The surface that this antibody Fv covers on a Lachnospiraceae excisionase takes in one face of a helix, the end of another helix and the tail that follows it. Exposed hydrophobic side chains lie here among polar and charged ones. All structures and binding effects described below are computed, and nothing has been measured.

Target: MGEKREELKLPWWKQYTFSVEEAAQYFRIGENKIRQMIAQTPYANWILRNGNRVQIKRILFEQFIDSLEAV

Starting design: VH: EVQLVESGGGLVQPGGSLRLSCAASGFLVFFYAVHWVRQAPGKGLEWVASIRTLFDKIYYADSVKGRFTISADTSKNTAYLQMNSLRAEDTAVYYCARFERKKKKRKENHYWGQGTLVTVSS VL: DIQMTQSPSSLSASVGDRVTITCRASQSISDYLAWYQQKPGKAPKLLIYSATYLQSGVPSRFSGSRSGTDFTLTISSLQPEDFATYYCQQLLSIPLTFGQGTKVEIK

Folding the sequences together gives this model.
């Protein structure tokens, strides 16, 4: 059985970082479009690179999306 | 620092074709809409077409729909207006523009190029 | 489509006059309205954004106001450099329509 410590449990949509798949679901933007956005601004503050993995900082990406023009 | 520069205007016969370019700097056309607005000699401003590359949205005025095609090349940070089946009433100065609309009433600006003249005449 | 009805189409005025130009939207556009000044051979210049906010570098004699779907550009004391054509533009939705323009001429 082994001893089990209580781990931090957040709903996935409240976590600090998303995979590209999770960001696509949360923001309702296609995965390919998010990859294009990353390619266009590879040093944006909402991108976290971990080796070959790319993660999206949820709150910063939300702020970025909110800053884009509507028209 | 935001700048838009139109090019490609000139004299063309009715029924002819012309491609306008809008070279952008200080922002990425991938993220921000680019608009074409024209002004016939002595007349007012008329919106023509818009492209929102981020959202894959393209819009045309009814007067040009089916004849004009707007596009963007993000590698060159340039928008284009392909004008086919040109008519005398298409004679105008063509501007490309970026119009800001900010949430929470933050400071806005609207950027215009200098314009490029298209003359459609026999 | 949202129609912008601008009036008058032209006016004559003297330096020092108070000048008022109006635009009416065919439906609610909130405060998504801009005012431009245009001189011959030049691109439009932004004067007022979001209906009432003065753009940087624009003299304080220019002001904008809103009452419902009626929008007003006011020049409190007309100057020689203010003889130009003025346009309103709605920025709520595409198509991004303009008023027909108001030519302000010297009397």

Numbering is sequential along each chain. Binder residues are marked VH or VL, and unmarked residues are the target's. Initially, CDR-H1 and CDR-H2 cover the region around Lys33, Met37 and Leu68, while CDR-H3 and CDR-L3 meet the tail, which ends at Val71. Each variant is made from the template, the best design so far.

## Variant 1

Swapping VH phenylalanine 30 to methionine and VH alanine 33 to lysine underperforms badly in silico. The old ring rests against Lys33, Gln36, Met37 and Gln40, and the alanine just grazes Val71. The variant cannot be placed reliably, so lost ring packing and a crowded charge are only possible explanations.

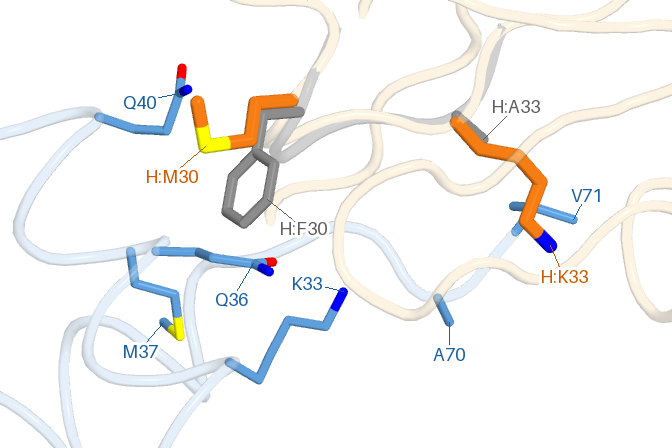
VH phenylalanine 30 to methionine and alanine 33 to lysine, overlaid on the template's pose, with old side chains gray, new ones orange, and target residues including Met37 and Val71 blue. Only one of the repeated predictions is pictured each time, with dashes for its possible hydrogen bonds; the text follows the consensus of the predictions, so the two can differ.

## Variant 2

Together, VH leucine 54 to phenylalanine, VH glutamate 108 to asparagine and VL leucine 96 to valine are predicted to boost binding. In CDR-H2, VH Phe54 keeps the backbone hydrogen bond to Lys33 and the packing against Lys33 and Met37, and now reaches Leu68 too. Bridging these hydrophobic surfaces may outweigh losses elsewhere, including a hydrogen bond from VH Thr53 to Lys33. VL Val96 still meets Val71, joined by VL Leu91, while VH 108 has no lasting contact. All three swaps enter the template.

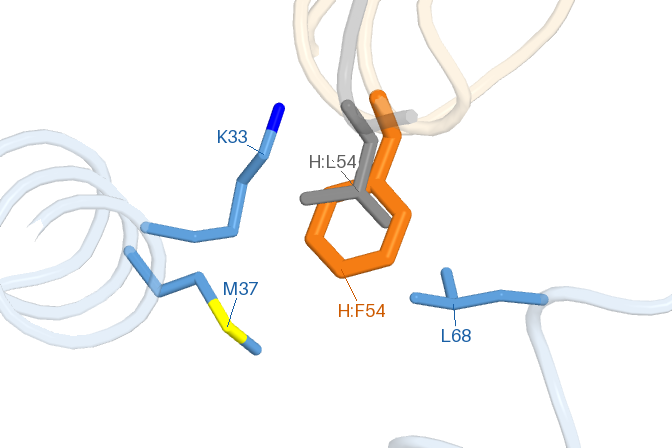
VH leucine 54 to phenylalanine, with target Lys33, Met37 and Leu68.

## Variant 3

With VH histidine 35 to glutamate and VH arginine 52 to isoleucine, the design is far less likely to bind, by the model. The old residues only brush Val71 and Ala70, respectively, and no dependable pose emerges. Such light contacts do not explain the drop.

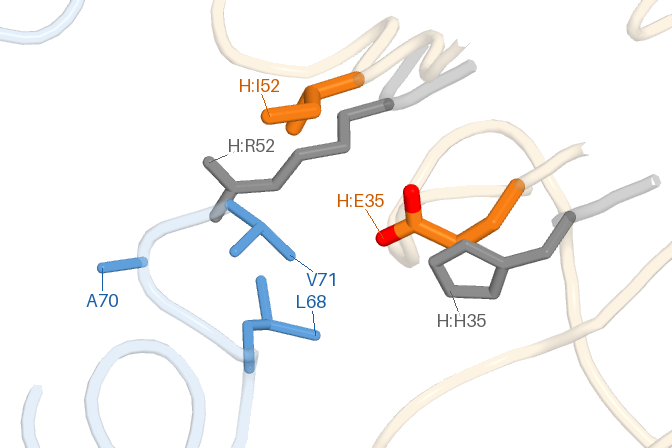
VH histidine 35 to glutamate and arginine 52 to isoleucine, near target Ala70 and Val71.

## Variant 4

Changing VH phenylalanine 30 to leucine and VH alanine 33 to tyrosine is expected to hurt greatly. The new pose is uncertain. Leucine may cover Gln36, Met37 and Gln40 less fully than the ring does, and tyrosine may be too bulky beside Val71.

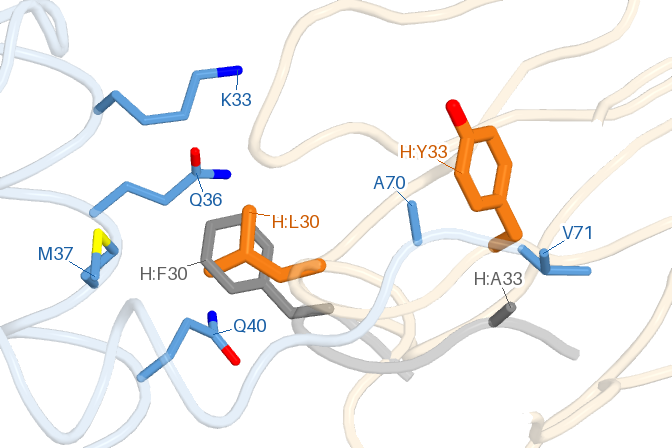
VH phenylalanine 30 to leucine and alanine 33 to tyrosine, with target Met37, Gln40 and Val71.

## Variant 5

The combination of VH asparagine 108 to glutamine, VL aspartate 31 to serine and VL isoleucine 94 to tyrosine comes out behind. Only the last position steadily touches the target. Its tyrosine still meets Val71, but VL Leu91 and VL Val96 lose that residue, and VH Glu100 approaches the like-charged Glu69. The ring may unsettle the tail in this setting.

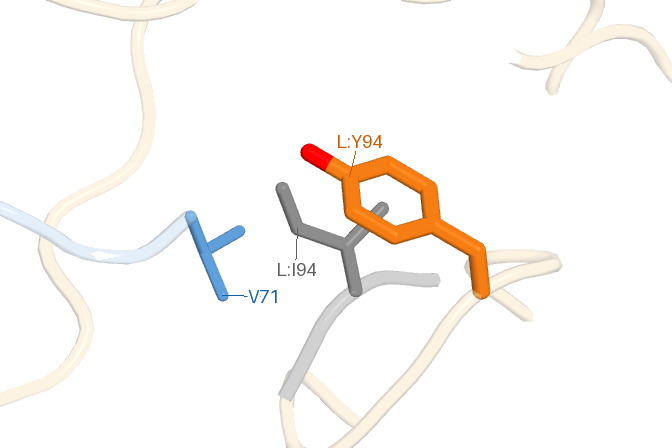
VL isoleucine 94 to tyrosine, beside target Val71.

## Variant 6

Swapping VH leucine 28 to arginine, VH phenylalanine 31 to leucine and VH threonine 53 to phenylalanine is predicted to diminish binding. The arginine adds a hydrogen bond to Gln40, while VH Phe53 finds no steady partner. VH Leu31 keeps Phe64 and Leu68 but gives up Met37, Gln40 and Thr41, suggesting that leucine is too small to span both helices.

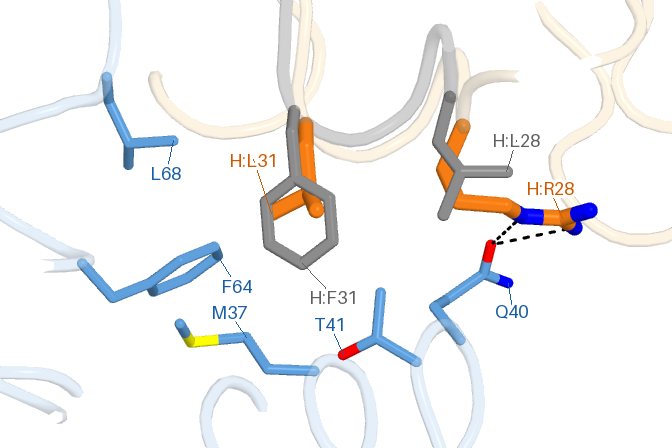
VH phenylalanine 31 to leucine and leucine 28 to arginine, with target Gln40, Phe64 and Leu68.

## Variant 7

A design carrying VH phenylalanine 31 to leucine, VH arginine 101 to glutamine and VL valine 96 to tyrosine falls far behind in the prediction. VH Leu31 sheds the same contacts as before. The other two new residues merely skim Val71, which VL Leu91 also releases, so both helix and tail appear more loosely held.

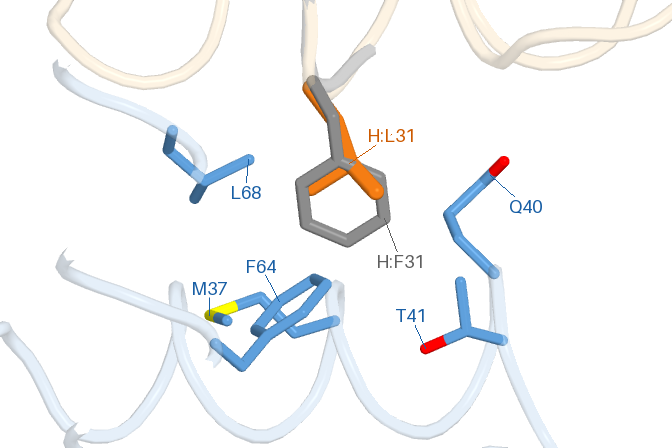
VH phenylalanine 31 to leucine, among target Met37, Thr41, Phe64 and Leu68.

## Variant 8

Combining VH leucine 28 to histidine, VH histidine 35 to phenylalanine and VH phenylalanine 55 to tryptophan strongly underperforms in silico. In the template, these positions lie against Gln40, near Val71 and against Leu68, respectively. Larger rings may fit poorly, but there is no trustworthy structure to show it.

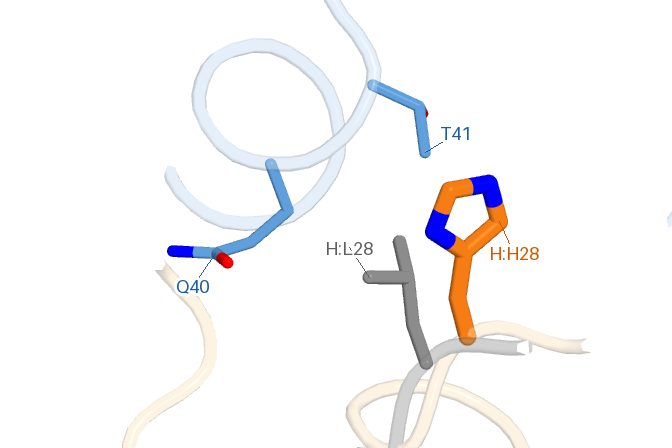
VH leucine 28 to histidine, beside target Gln40 and Thr41.

## Variant 9

Pairing VH aspartate 56 to valine with VL isoleucine 94 to tyrosine is expected to hurt severely. Neutral valine cannot keep the aspartate's salt bridge to Lys33. The tyrosine again meets Val71 while VL Leu91 and VL Val96 let go, so the salt bridge alone cannot be blamed.

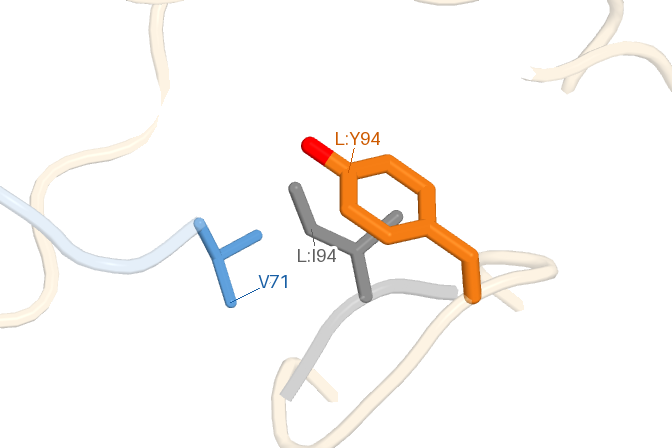
VL isoleucine 94 to tyrosine, with target Val71.

## Variant 10

After VH leucine 28 to threonine, VH histidine 35 to leucine and VL serine 93 to tryptophan, binding is much less likely, by the model. The original leucine leans on Gln40, and the histidine and serine lightly touch Val71. With the new arrangement unresolved, the cause stays open.

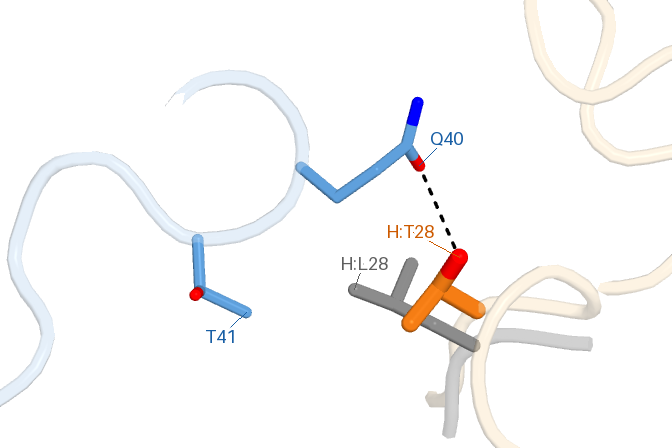
VH leucine 28 to threonine, near target Gln40 and Thr41.

## Variant 11

Changing VH leucine 28 to isoleucine, VH phenylalanine 99 to tryptophan and VH arginine 101 to methionine sharply diminishes predicted binding. Isoleucine preserves the Gln40 contact. Both CDR-H3 positions, however, leave Val71 and only graze Glu69, and VL Leu91 and VL Val96 lose Val71 too. Uncovering this hydrophobic residue is a plausible cost.

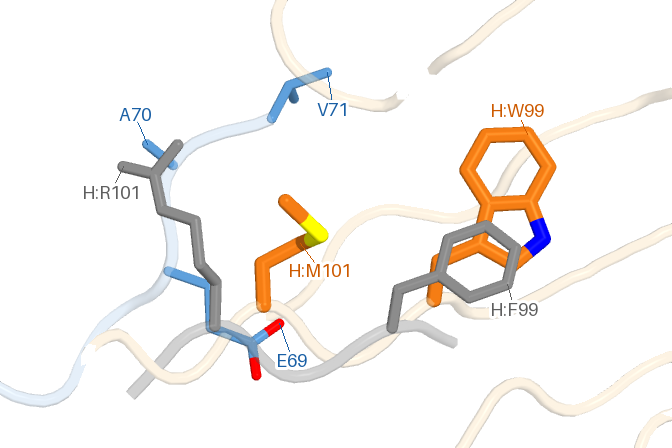
VH arginine 101 to methionine and phenylalanine 99 to tryptophan, along target Glu69, Ala70 and Val71.

## Variant 12

With VH arginine 52 to glycine, VH lysine 107 to glutamate and VL isoleucine 94 to tyrosine, the design comes out far behind. Val71 contacts the tyrosine and gains VH Ala33, but loses VL Leu91 and VL Val96. Glycine may make CDR-H2 too flexible. VH 107 has no steady contact, so any effect of its charge reversal is probably indirect.

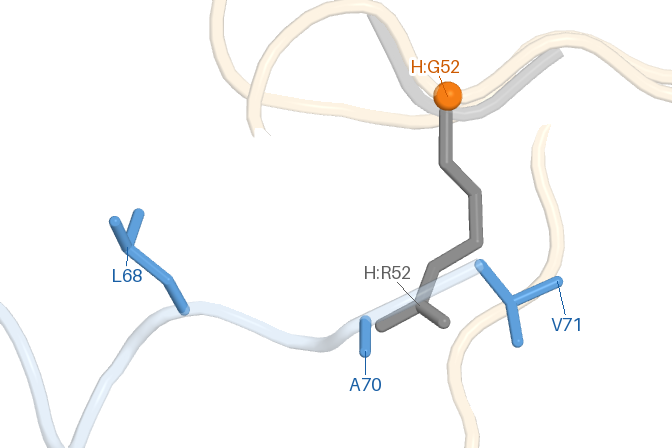
VH arginine 52 to glycine, with target Leu68, Ala70 and Val71.

## Variant 13

Swapping VH leucine 28 to valine, VH phenylalanine 30 to glutamine and VH tyrosine 32 to asparagine underperforms by a wide margin in silico. The old CDR-H1 rings cover Met37, its helix neighbors and Leu68. Polar amides probably suit that largely hydrophobic surface poorly, though the model settles on no clear pose.

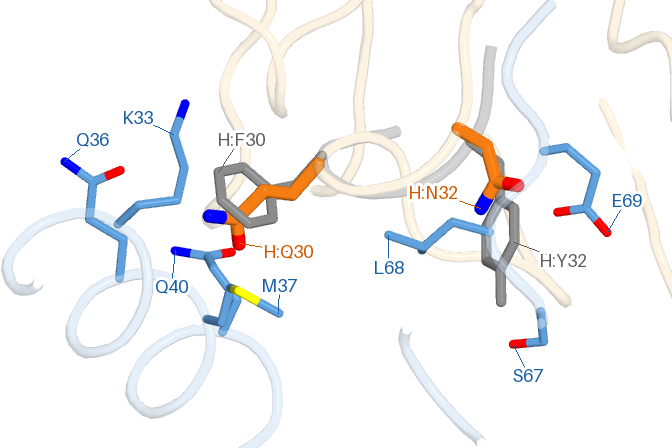
VH phenylalanine 30 to glutamine and tyrosine 32 to asparagine, with target Met37, Gln40 and Leu68.

## Variant 14

Together, VH tyrosine 32 to methionine, VH phenylalanine 99 to tryptophan and VL leucine 92 to tyrosine are expected to hurt. Methionine loses the packing against Leu68, tryptophan still only brushes Val71, and VL Tyr92 makes no lasting contact. VL Val96 also leaves Val71. The added bulk seems to offer nothing in return.

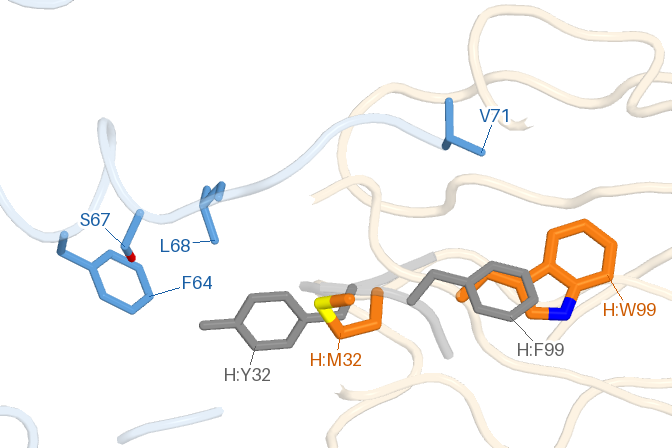
VH tyrosine 32 to methionine and phenylalanine 99 to tryptophan, near target Leu68 and Val71.

## Variant 15

Combining VH arginine 52 to serine, VL leucine 92 to asparagine and VL isoleucine 94 to tyrosine comes out ahead in the prediction. Serine settles against Ala70, which arginine only grazes. The tyrosine keeps Val71 and hydrogen bonds to the Ala70 backbone, something an isoleucine side chain cannot do. VH Ala33 and VH His35 close on Val71 and VH Phe55 reaches Glu69, although VL Asn92 and VL Val96 lack steady contacts.

The same tyrosine appears in three earlier, losing variants, so context seems to matter. Serine may make room for it without glycine's flexibility, though the asparagine could also contribute. All three swaps join the template.

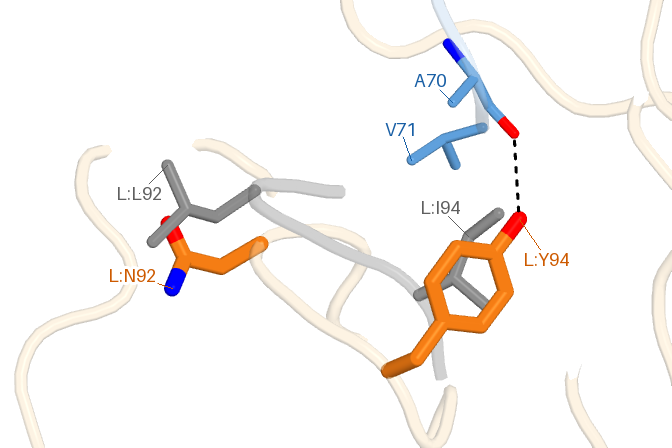
VL isoleucine 94 to tyrosine and leucine 92 to asparagine, with target Ala70 and Val71.

## Variant 16

Changing VH phenylalanine 31 to isoleucine and VH phenylalanine 55 to asparagine is predicted to diminish binding greatly. The first ring spans Met37, Thr41, Phe64 and Leu68, and the second lies along Leu68, Glu69 and Ala70. No reliable complex results, perhaps because smaller side chains cannot replace these broad surfaces.

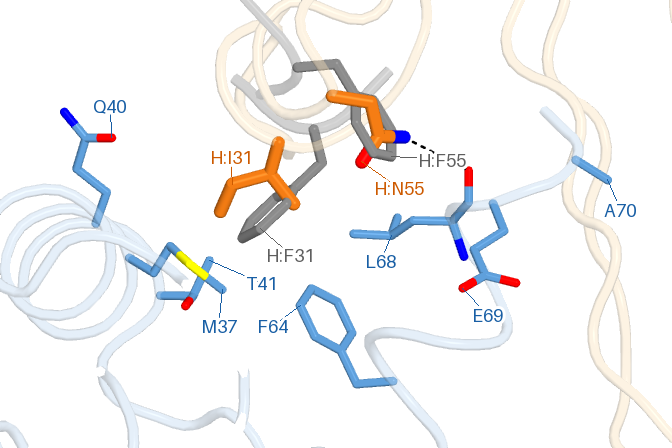
VH phenylalanine 31 to isoleucine and phenylalanine 55 to asparagine, with target Met37, Phe64 and Leu68.

## Variant 17

A design with VH serine 52 to phenylalanine, VH glutamate 100 to phenylalanine and VH lysine 102 to glutamine is far less likely to bind, by the model. The lysine hydrogen bonds to the Asp66 backbone and, through its own backbone, to Glu69, and glutamine keeps neither bond. The new rings reach Val71 and Glu69, but VH Ala33 and VH His35 lose Val71. Their packing apparently cannot repay these losses.

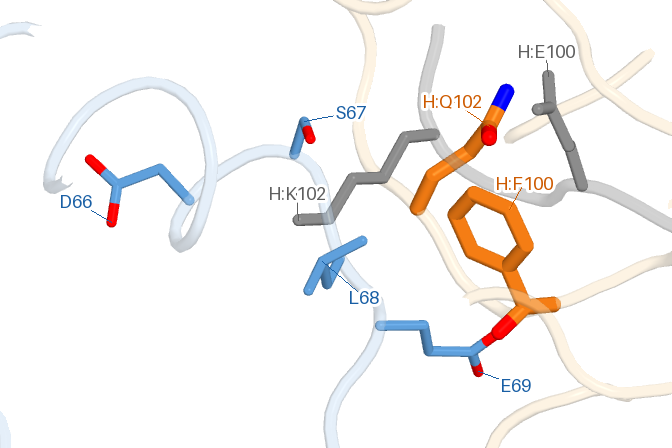
VH lysine 102 to glutamine and glutamate 100 to phenylalanine, near target Asp66 and Glu69.

## Variant 18

The pair VH leucine 28 to proline and VL valine 96 to leucine outperforms the template in silico. Proline keeps the Gln40 contact and may stiffen CDR-H1. The restored VL Leu96 reaches Val71, which the shorter valine no longer does. VH Lys102 trades its backbone hydrogen bond to Glu69 for a salt bridge, while VH Asp56 loses its bridge to Lys33. Both swaps are kept.

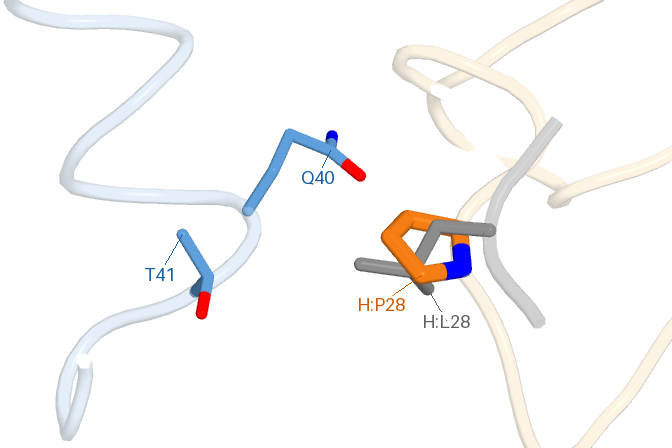
VH leucine 28 to proline, beside target Gln40 and Thr41.

## What the target asks of a binder

Variant 18 is the best design overall, far ahead of the start in the prediction. It differs from the start at VH Pro28, VH Ser52, VH Phe54, VH Asn108, VL Asn92 and VL Tyr94.

Final design: VH: EVQLVESGGGLVQPGGSLRLSCAASGFPVFFYAVHWVRQAPGKGLEWVASISTFFDKIYYADSVKGRFTISADTSKNTAYLQMNSLRAEDTAVYYCARFERKKKKRKNNHYWGQGTLVTVSS VL: DIQMTQSPSSLSASVGDRVTITCRASQSISDYLAWYQQKPGKAPKLLIYSATYLQSGVPSRFSGSRSGTDFTLTISSLQPEDFATYYCQQLNSYPLTFGQGTKVEIK

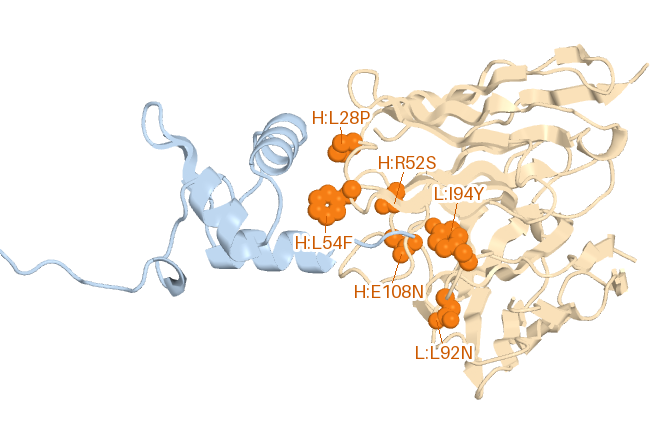
The final complex, with the target pale blue, the binder pale orange and side chains that differ from the start as orange spheres.

Because swaps always come in groups, preferences at single positions are inferences. The predictions favor aromatic cover over the patch around Met37, Phe64 and Leu68, supplied by VH Phe30, VH Phe31, VH Tyr32, VH Phe54 and VH Phe55. They also favor enclosing Val71 from both chains, with small VH Ala33, VH His35 and hydrophobic VL Leu91 and VL Leu96. Ala70 suits a compact VH Ser52 together with the hydrogen bond from VL Tyr94. Acidic Glu69 is matched by positive VH Arg101 and VH Lys102, whereas the salt bridge to Lys33 appears dispensable.

The predictions argue against replacing the CDR-H1 rings with smaller or polar side chains, putting bulk at VH 33, replacing VH His35, or neutralizing VH 101 and VH 102. A larger side chain is best avoided where its new contact comes at the expense of its neighbors' hold on the tail.